Mutating a minibinder against a bacterial DUF1971 domain-containing protein

The binder covered a patch of the DUF1971 domain-containing protein where strands, a short helix and neighboring loops meet, mixing hydrophobic side chains with several lysines and arginines.

Target sequence: MKSLPNNVSPYKRTPTFTENTIPKGLLAEHRTKEGTWGLVVVESGSLIYTITEPGFEEAVTLSPEQRGVVMPGQRHHVRASGAVQFYVEFYK

Starting binder, 66 residues: SYADSLVRAMKDELKPDERAALRRFARRTRSDRRLYAYVDRIAGGDPAKRRALRASLLVFLEFKPQ

Structure prediction before any mutation:
């Protein structure tokens, strides 16, 4: 899992989602728009975060102790495994 | 098309007539601000619907489908 670079700043965040409110666009394979990093922050429960980009393939269980970092343009998807609360912050 | 992709991303939160209307609107504008205002109108003062529509729109604008 990569870390956010020191030279980006947050500019937007999603509302907090639950397992019942996750938008379809996060469940399907997707990527951030060019130049945008994402930080997946889990407030409670867990979220399976899967990077599907060739050469960077990884599946990680995210939790309050383990955030997910989305690199610009990196293909990924998420899946709830039971009750969860999380949000995404966007950095550029 | 952009309008088709947007409607596809939001379809679970929209009635069929709302999908058609959103598609027509999005053919004429790519402005994030105007799109947010438009989905607020669709929600018609329903807070839960507004939250759902705004969230799906935010995700569509910040992410690309594969």
């Amino acid at each position: 899992m990569k870390s956010l670079p020191n030279n980006v700043s947050p500019y937007k965040r999603t509302p907090t989602f639950t397992e019942n409110t996750i938008p379809k666009g996060l469940l399907a394979e997707h990527r951030t728009k060019e130049g945008t990093w994402g930080l997946v922050v889990v407030e409670s429960g867990s979220l399976i975060y899967t990077i599907t980009e060739p050469g960077f393939e990884e599946a990680v269980t995210l939790s309050p102790e383990q955030r997910g970092v989305v690199m610009p343009g990196q293909r990924h998807h998420v899946r709830a495994s039971g009750a969860v609360q999380f949000y995404v912050e966007f950095y550029k | 098309s952009y309008a088709d992709s947007l409607v596809r991303a939001m379809k679970d939160e929209l009635k069929p007539d709302e999908r058609a209307a959103l598609r027509r609107f999005a053919r004429r504008t790519r402005s994030d601000r105007r799109l947010y205002a438009y989905v607020d109108r669709i929600a018609g003062g329903d807070p839960a619907k507004r939250r759902a529509l705004r969230a799906s729109l935010l995700v569509f604008l910040e992410f690309k489908p594969q």

All structures here were modeled, so read every effect on binding as a prediction, not a measurement.

At the start, binder helix 4 presented A55, L58, V59 and E62 to the target, helix 1 sat beside target K24, and the C-terminal loop ran along target residues 29 to 33. Each round mutated the best design so far, which I call the reference.

Round 1 was L58Q+Q66V, predicted to bind about as well as the reference. Binder Q58 kept leucine's packing against target K12, T14 and F90 and added a hydrogen bond to the target R13 backbone. At the binder's tip, V66 traded a hydrogen bond to target R75 for contact with target H30 and R31. Gains and losses may have canceled, and neither mutation was kept.

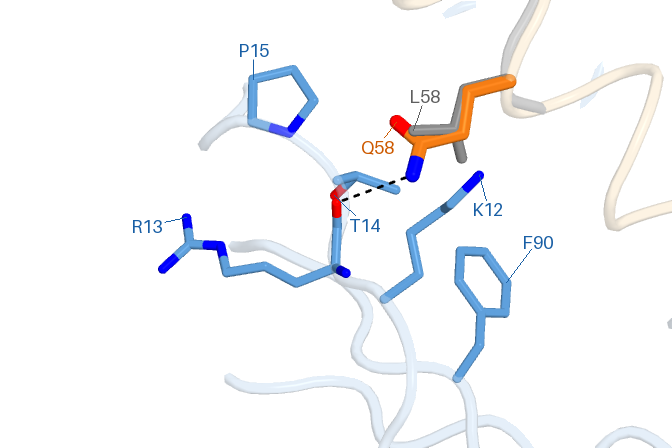
Binder L58Q, old side chain gray and new orange, with target K12, R13, T14, P15 and F90 in blue. Here and below, any dashes link polar atoms that lie close in one sampled model; only those that persist from model to model count as bonds in the text.

In round 2, after L58E+K64F, predicted binding deteriorated sharply. Binder L58 had rested on target K12, T14 and F90, while loop residue K64 had paired with the target R31 backbone. The variant could not be placed reliably, so contacts could not explain the loss. Both mutations were dropped.

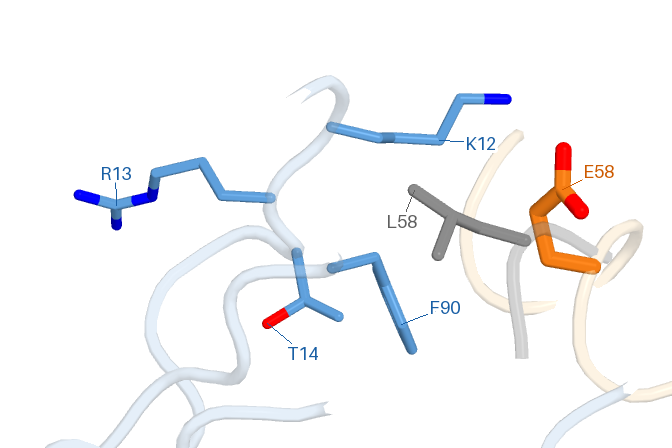
Binder L58E, laid onto the earlier design's pose, with target K12, R13, T14 and F90.

Consider round 3, L58A+K64Y. Computed affinity was lower than the reference's, and the pair was discarded. Alanine would remove most of binder L58's packing surface, and tyrosine would put a ring beside target K33, but without a dependable model neither could be singled out.

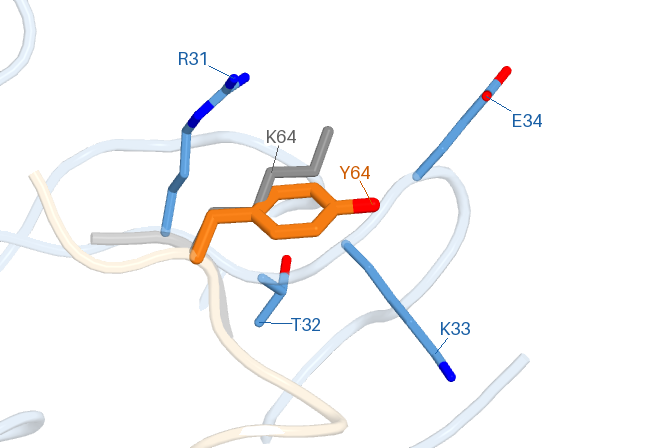
Binder K64Y with target R31, T32, K33 and E34.

If I had to sum up round 4, L61N+F63L, in a word, the prediction was "better". Binder position 61, on helix 4, only grazed target K33 before and after. Binder F63 had touched target L26, H30, R31, T32, H76 and F90, whereas L63 kept just H30 and T32. Leucine may have fitted more comfortably, though the gain could have come from either mutation. This became the reference.

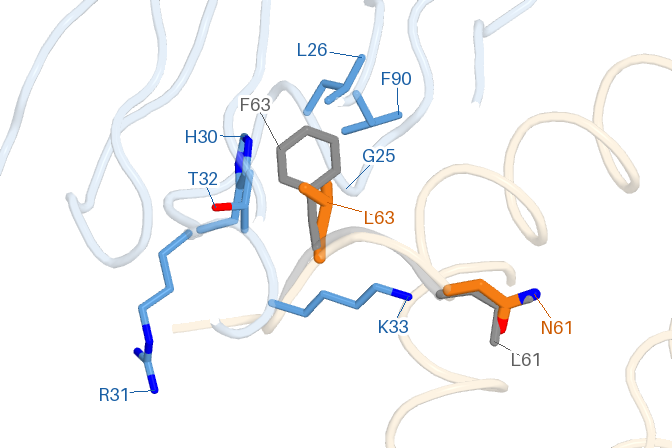
Binder L61N+F63L with target G25, L26, H30 through K33 and F90.

Versus that reference, E62F in round 5 was predicted to bind far worse and was rejected. Binder E62 had hydrogen-bonded to target Y11 and formed salt bridges with target K12 and K33. No convincing complex emerged, plausibly because a phenyl ring can supply none of those bonds.

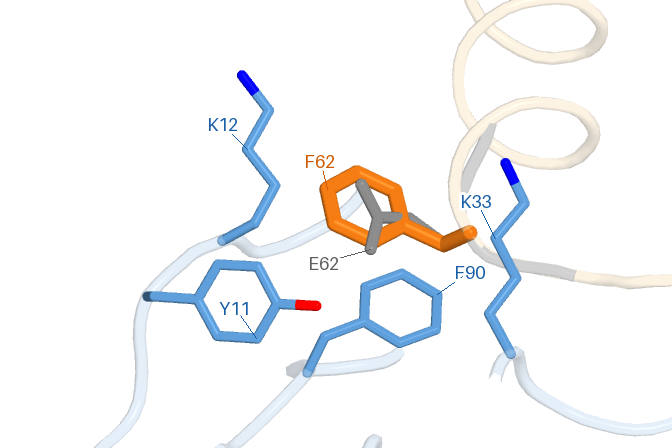
Binder E62F with target Y11, K12, K33 and F90.

After V59Q in round 6, modeled binding deteriorated greatly. Binder V59 had nestled against target P23, G25 and L26. Glutamine's placement was uncertain, but a longer, polar side chain probably suited this close, nonpolar spot poorly. Valine stayed.

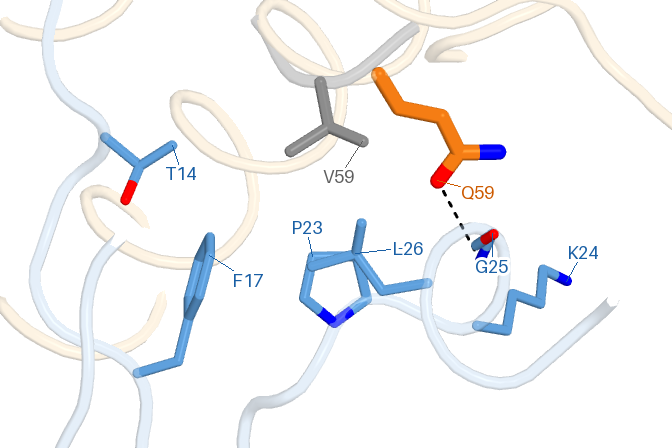
Binder V59Q with target T14, F17 and P23 through L26.

Take D12Y, round 7. Predicted affinity was raised. On helix 1, binder D12 gave up its salt bridge to target K24, and tyrosine packed against that lysine instead. A ring lying along lysine's hydrocarbon stem may be worth more than an exposed ion pair. Elsewhere, binder N61 gained a backbone hydrogen bond to target K33, while binder V59 lost contact with target P23. Y12 was carried forward.

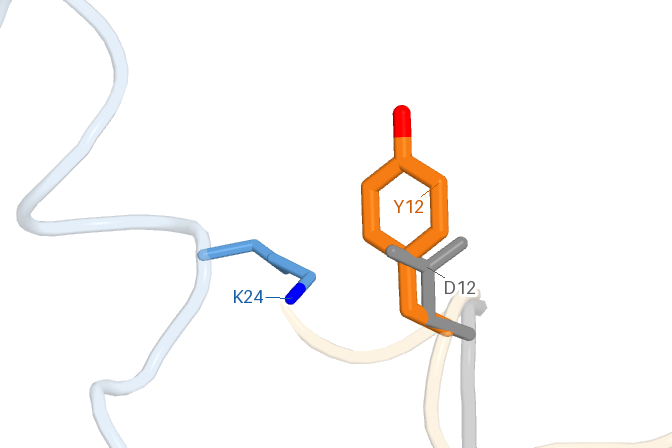
Binder D12Y with target K24.

My summary of the prediction for round 8, E62M, would be "much worse". Binder M62 preserved the packing against target Y11, K12 and F90 and the backbone bond to target K33, but lost both salt bridges and the hydrogen bond to target Y11. Filling the space was apparently not enough, and glutamate stayed.

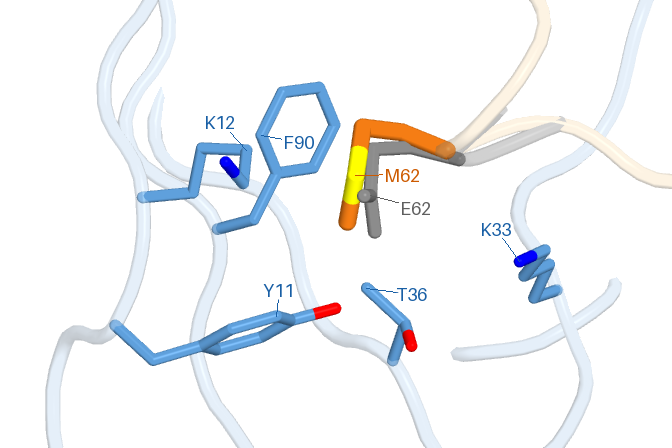
Binder E62M with target Y11, K12, K33, T36 and F90.

Round 9 tried K64Y alone, which was computed to bind far worse than the reference. Binder Y64 kept the backbone bond to target R31, removed a positive charge from beside that arginine and added contact with target T32. These changes looked harmless and did not explain the result. Lysine was retained.

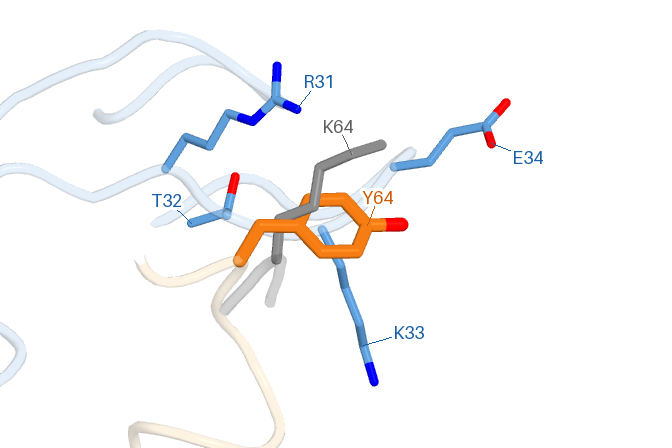
Binder K64Y beside target R31, T32, K33 and E34.

With V59I in round 10, expected binding deteriorated steeply. Binder V59 had been packed against target L26, and the variant had no trustworthy docked arrangement. Isoleucine adds just one carbon and is still hydrophobic, so this and V59Q together suggested a size limit. The reference stood.

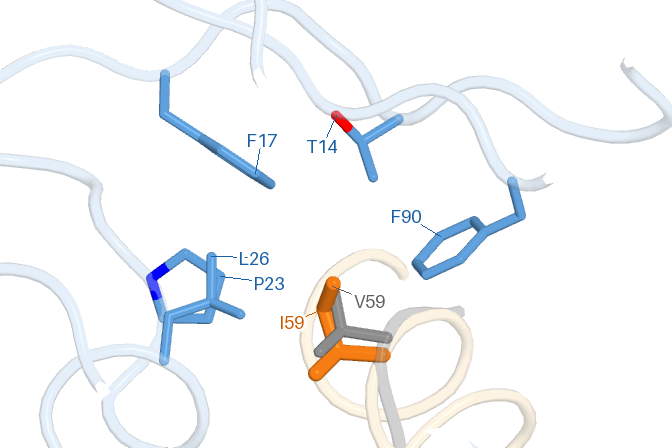
Binder V59I with target T14, F17, P23, L26 and F90.

Consider Y12E+N61R, round 11. Predicted affinity was greatly lowered, and neither mutation was kept. Binder E12 still packed against target K24 and restored the salt bridge, while binder R61 lost the backbone hydrogen bond to target K33 and hardly touched it. Losing the ring or bringing arginine near a lysine could each have been costly.

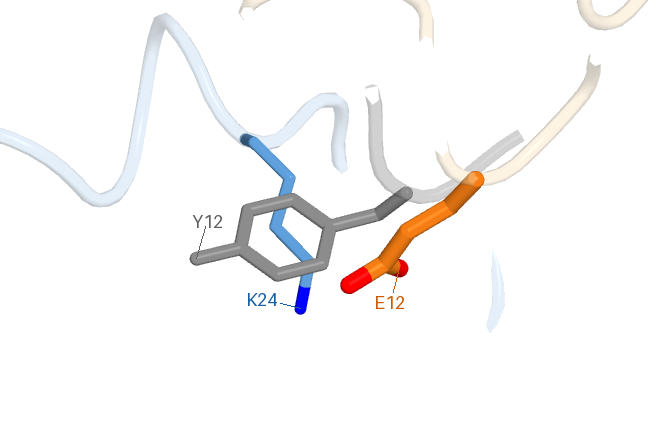
Binder Y12E with target K24.

In a word, the prediction for L63S in round 12 was "worse". Binder L63 had leaned on target H30 and T32, which serine merely brushed, and binder N61 lost its bond to target K33. Serine was probably too small to seat the loop, so leucine stayed.

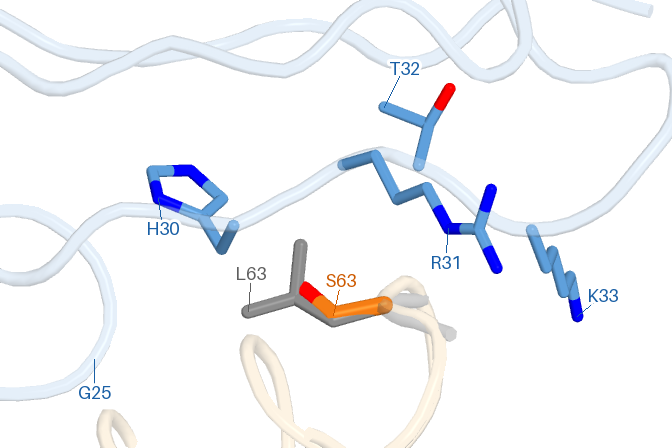
Binder L63S with target G25 and H30 through K33.

Versus the reference, A9F in round 13 was predicted to bind better. Binder A9, on helix 1, had made no steady contact, but phenylalanine reached target P23, G25 and L26, likely burying more nonpolar surface. Binder E13 also gained a hydrogen bond to the target K24 backbone, although binder E62 lost its salt bridge to target K33. F9 joined the reference.

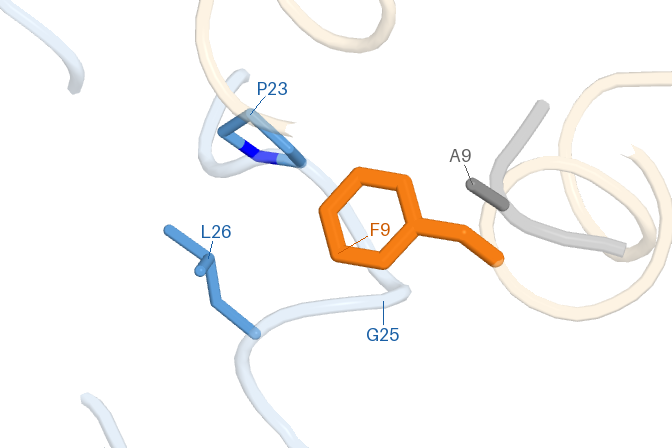
Binder A9F with target P23, G25 and L26.

Following E62N in round 14, computed binding deteriorated severely. Binder N62 still hydrogen-bonded to target Y11, but lost the salt bridge and packing with target K12 and the backbone bond to target K33. Alongside E62F and E62M, this pointed to a need for glutamate's charge and reach. The mutation was dropped.

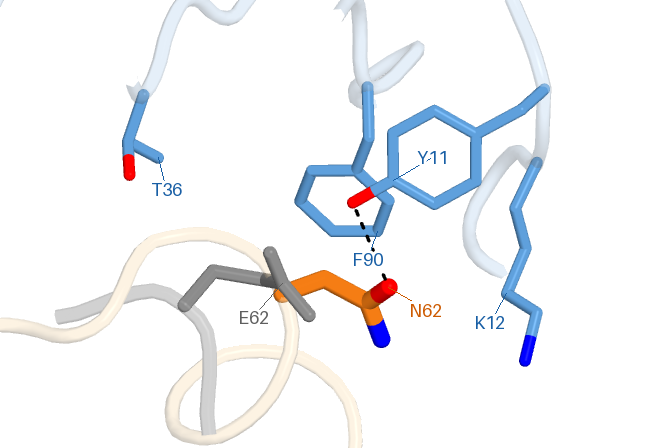
Binder E62N with target Y11, K12, T36 and F90.

Take L58E+L63G, round 15. Modeled affinity fell far below that of the reference, which stayed. Binder E58 exchanged packing against target K12 and T14 for a salt bridge to K12. Binder G63 made a backbone bond to target K33 but let go of target H30 and T32, and binder E62 stopped packing against target Y11. The new polar bonds apparently did not repay the lost packing, though each mutation's share was unclear.

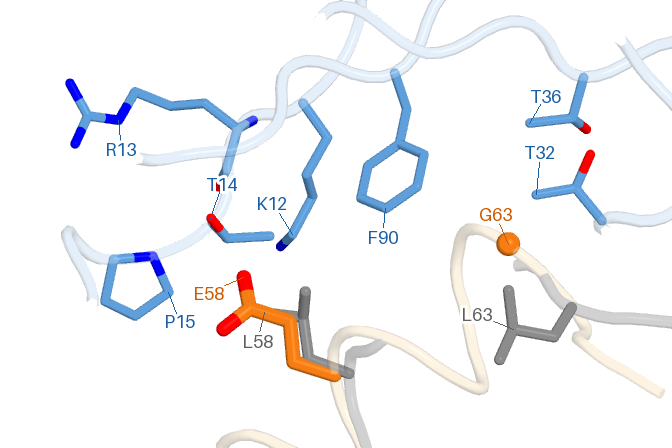
Binder L58E+L63G with target K12 through P15, T32, T36 and F90.

If I had to sum up round 16, F9Y+A55K, the prediction was "far worse". Binder F9 had covered target P23, G25 and L26, and binder A55 had sat against target F17. Both mutations brought polar groups to nonpolar contacts, a possible cause, but the modeled complex was too uncertain to confirm it. Neither was kept.

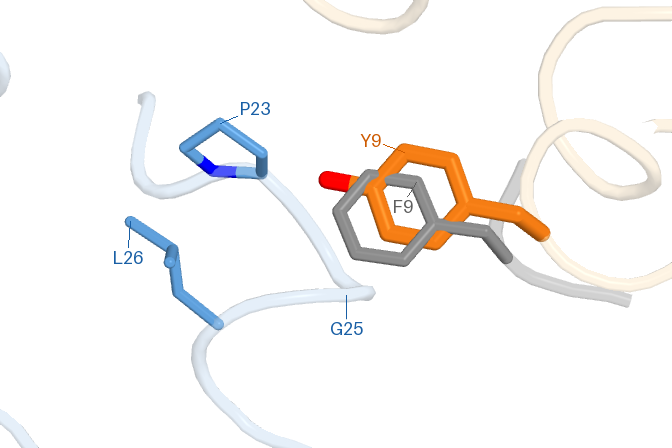
Binder F9Y with target P23, G25 and L26.

The best design overall came from round 13 and carried A9F+D12Y+L61N+F63L. It was predicted to bind far better than the start, with a confidently modeled interface.

Final binder sequence: SYADSLVRFMKYELKPDERAALRRFARRTRSDRRLYAYVDRIAGGDPAKRRALRASLLVFNELKPQ

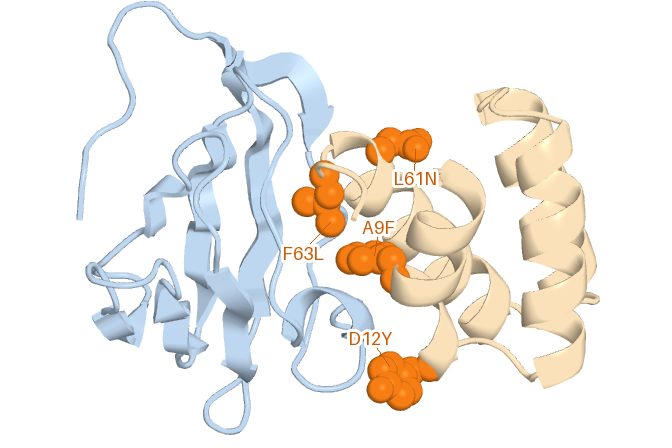
The final complex, target pale blue and binder pale orange, with side chains that differ from the start as orange spheres.

For this target, the predictions favored a glutamate at binder position 62, reaching target Y11 and K12, and a compact valine at binder 59, against target F17 and L26. On helix 1 they favored aromatics, with binder F9 over target P23, G25 and L26 and binder Y12 along target K24. In the loop they favored a mid-sized hydrophobe, binder L63 (introduced with N61), against target H30 and T32, followed by K64 pairing with the target backbone. Binder A55 and L58 completed the packing, with glutamine apparently tolerated at 58.

The predictions argued against neutral replacements at binder 62, larger side chains at 59, a tiny one at 63 and tyrosine at 64. Less certainly, since these came only in pairs, they also disfavored new charges at binder 55, 58 and 61. Despite the target's many basic residues, adding a salt bridge was no guarantee of better predicted binding.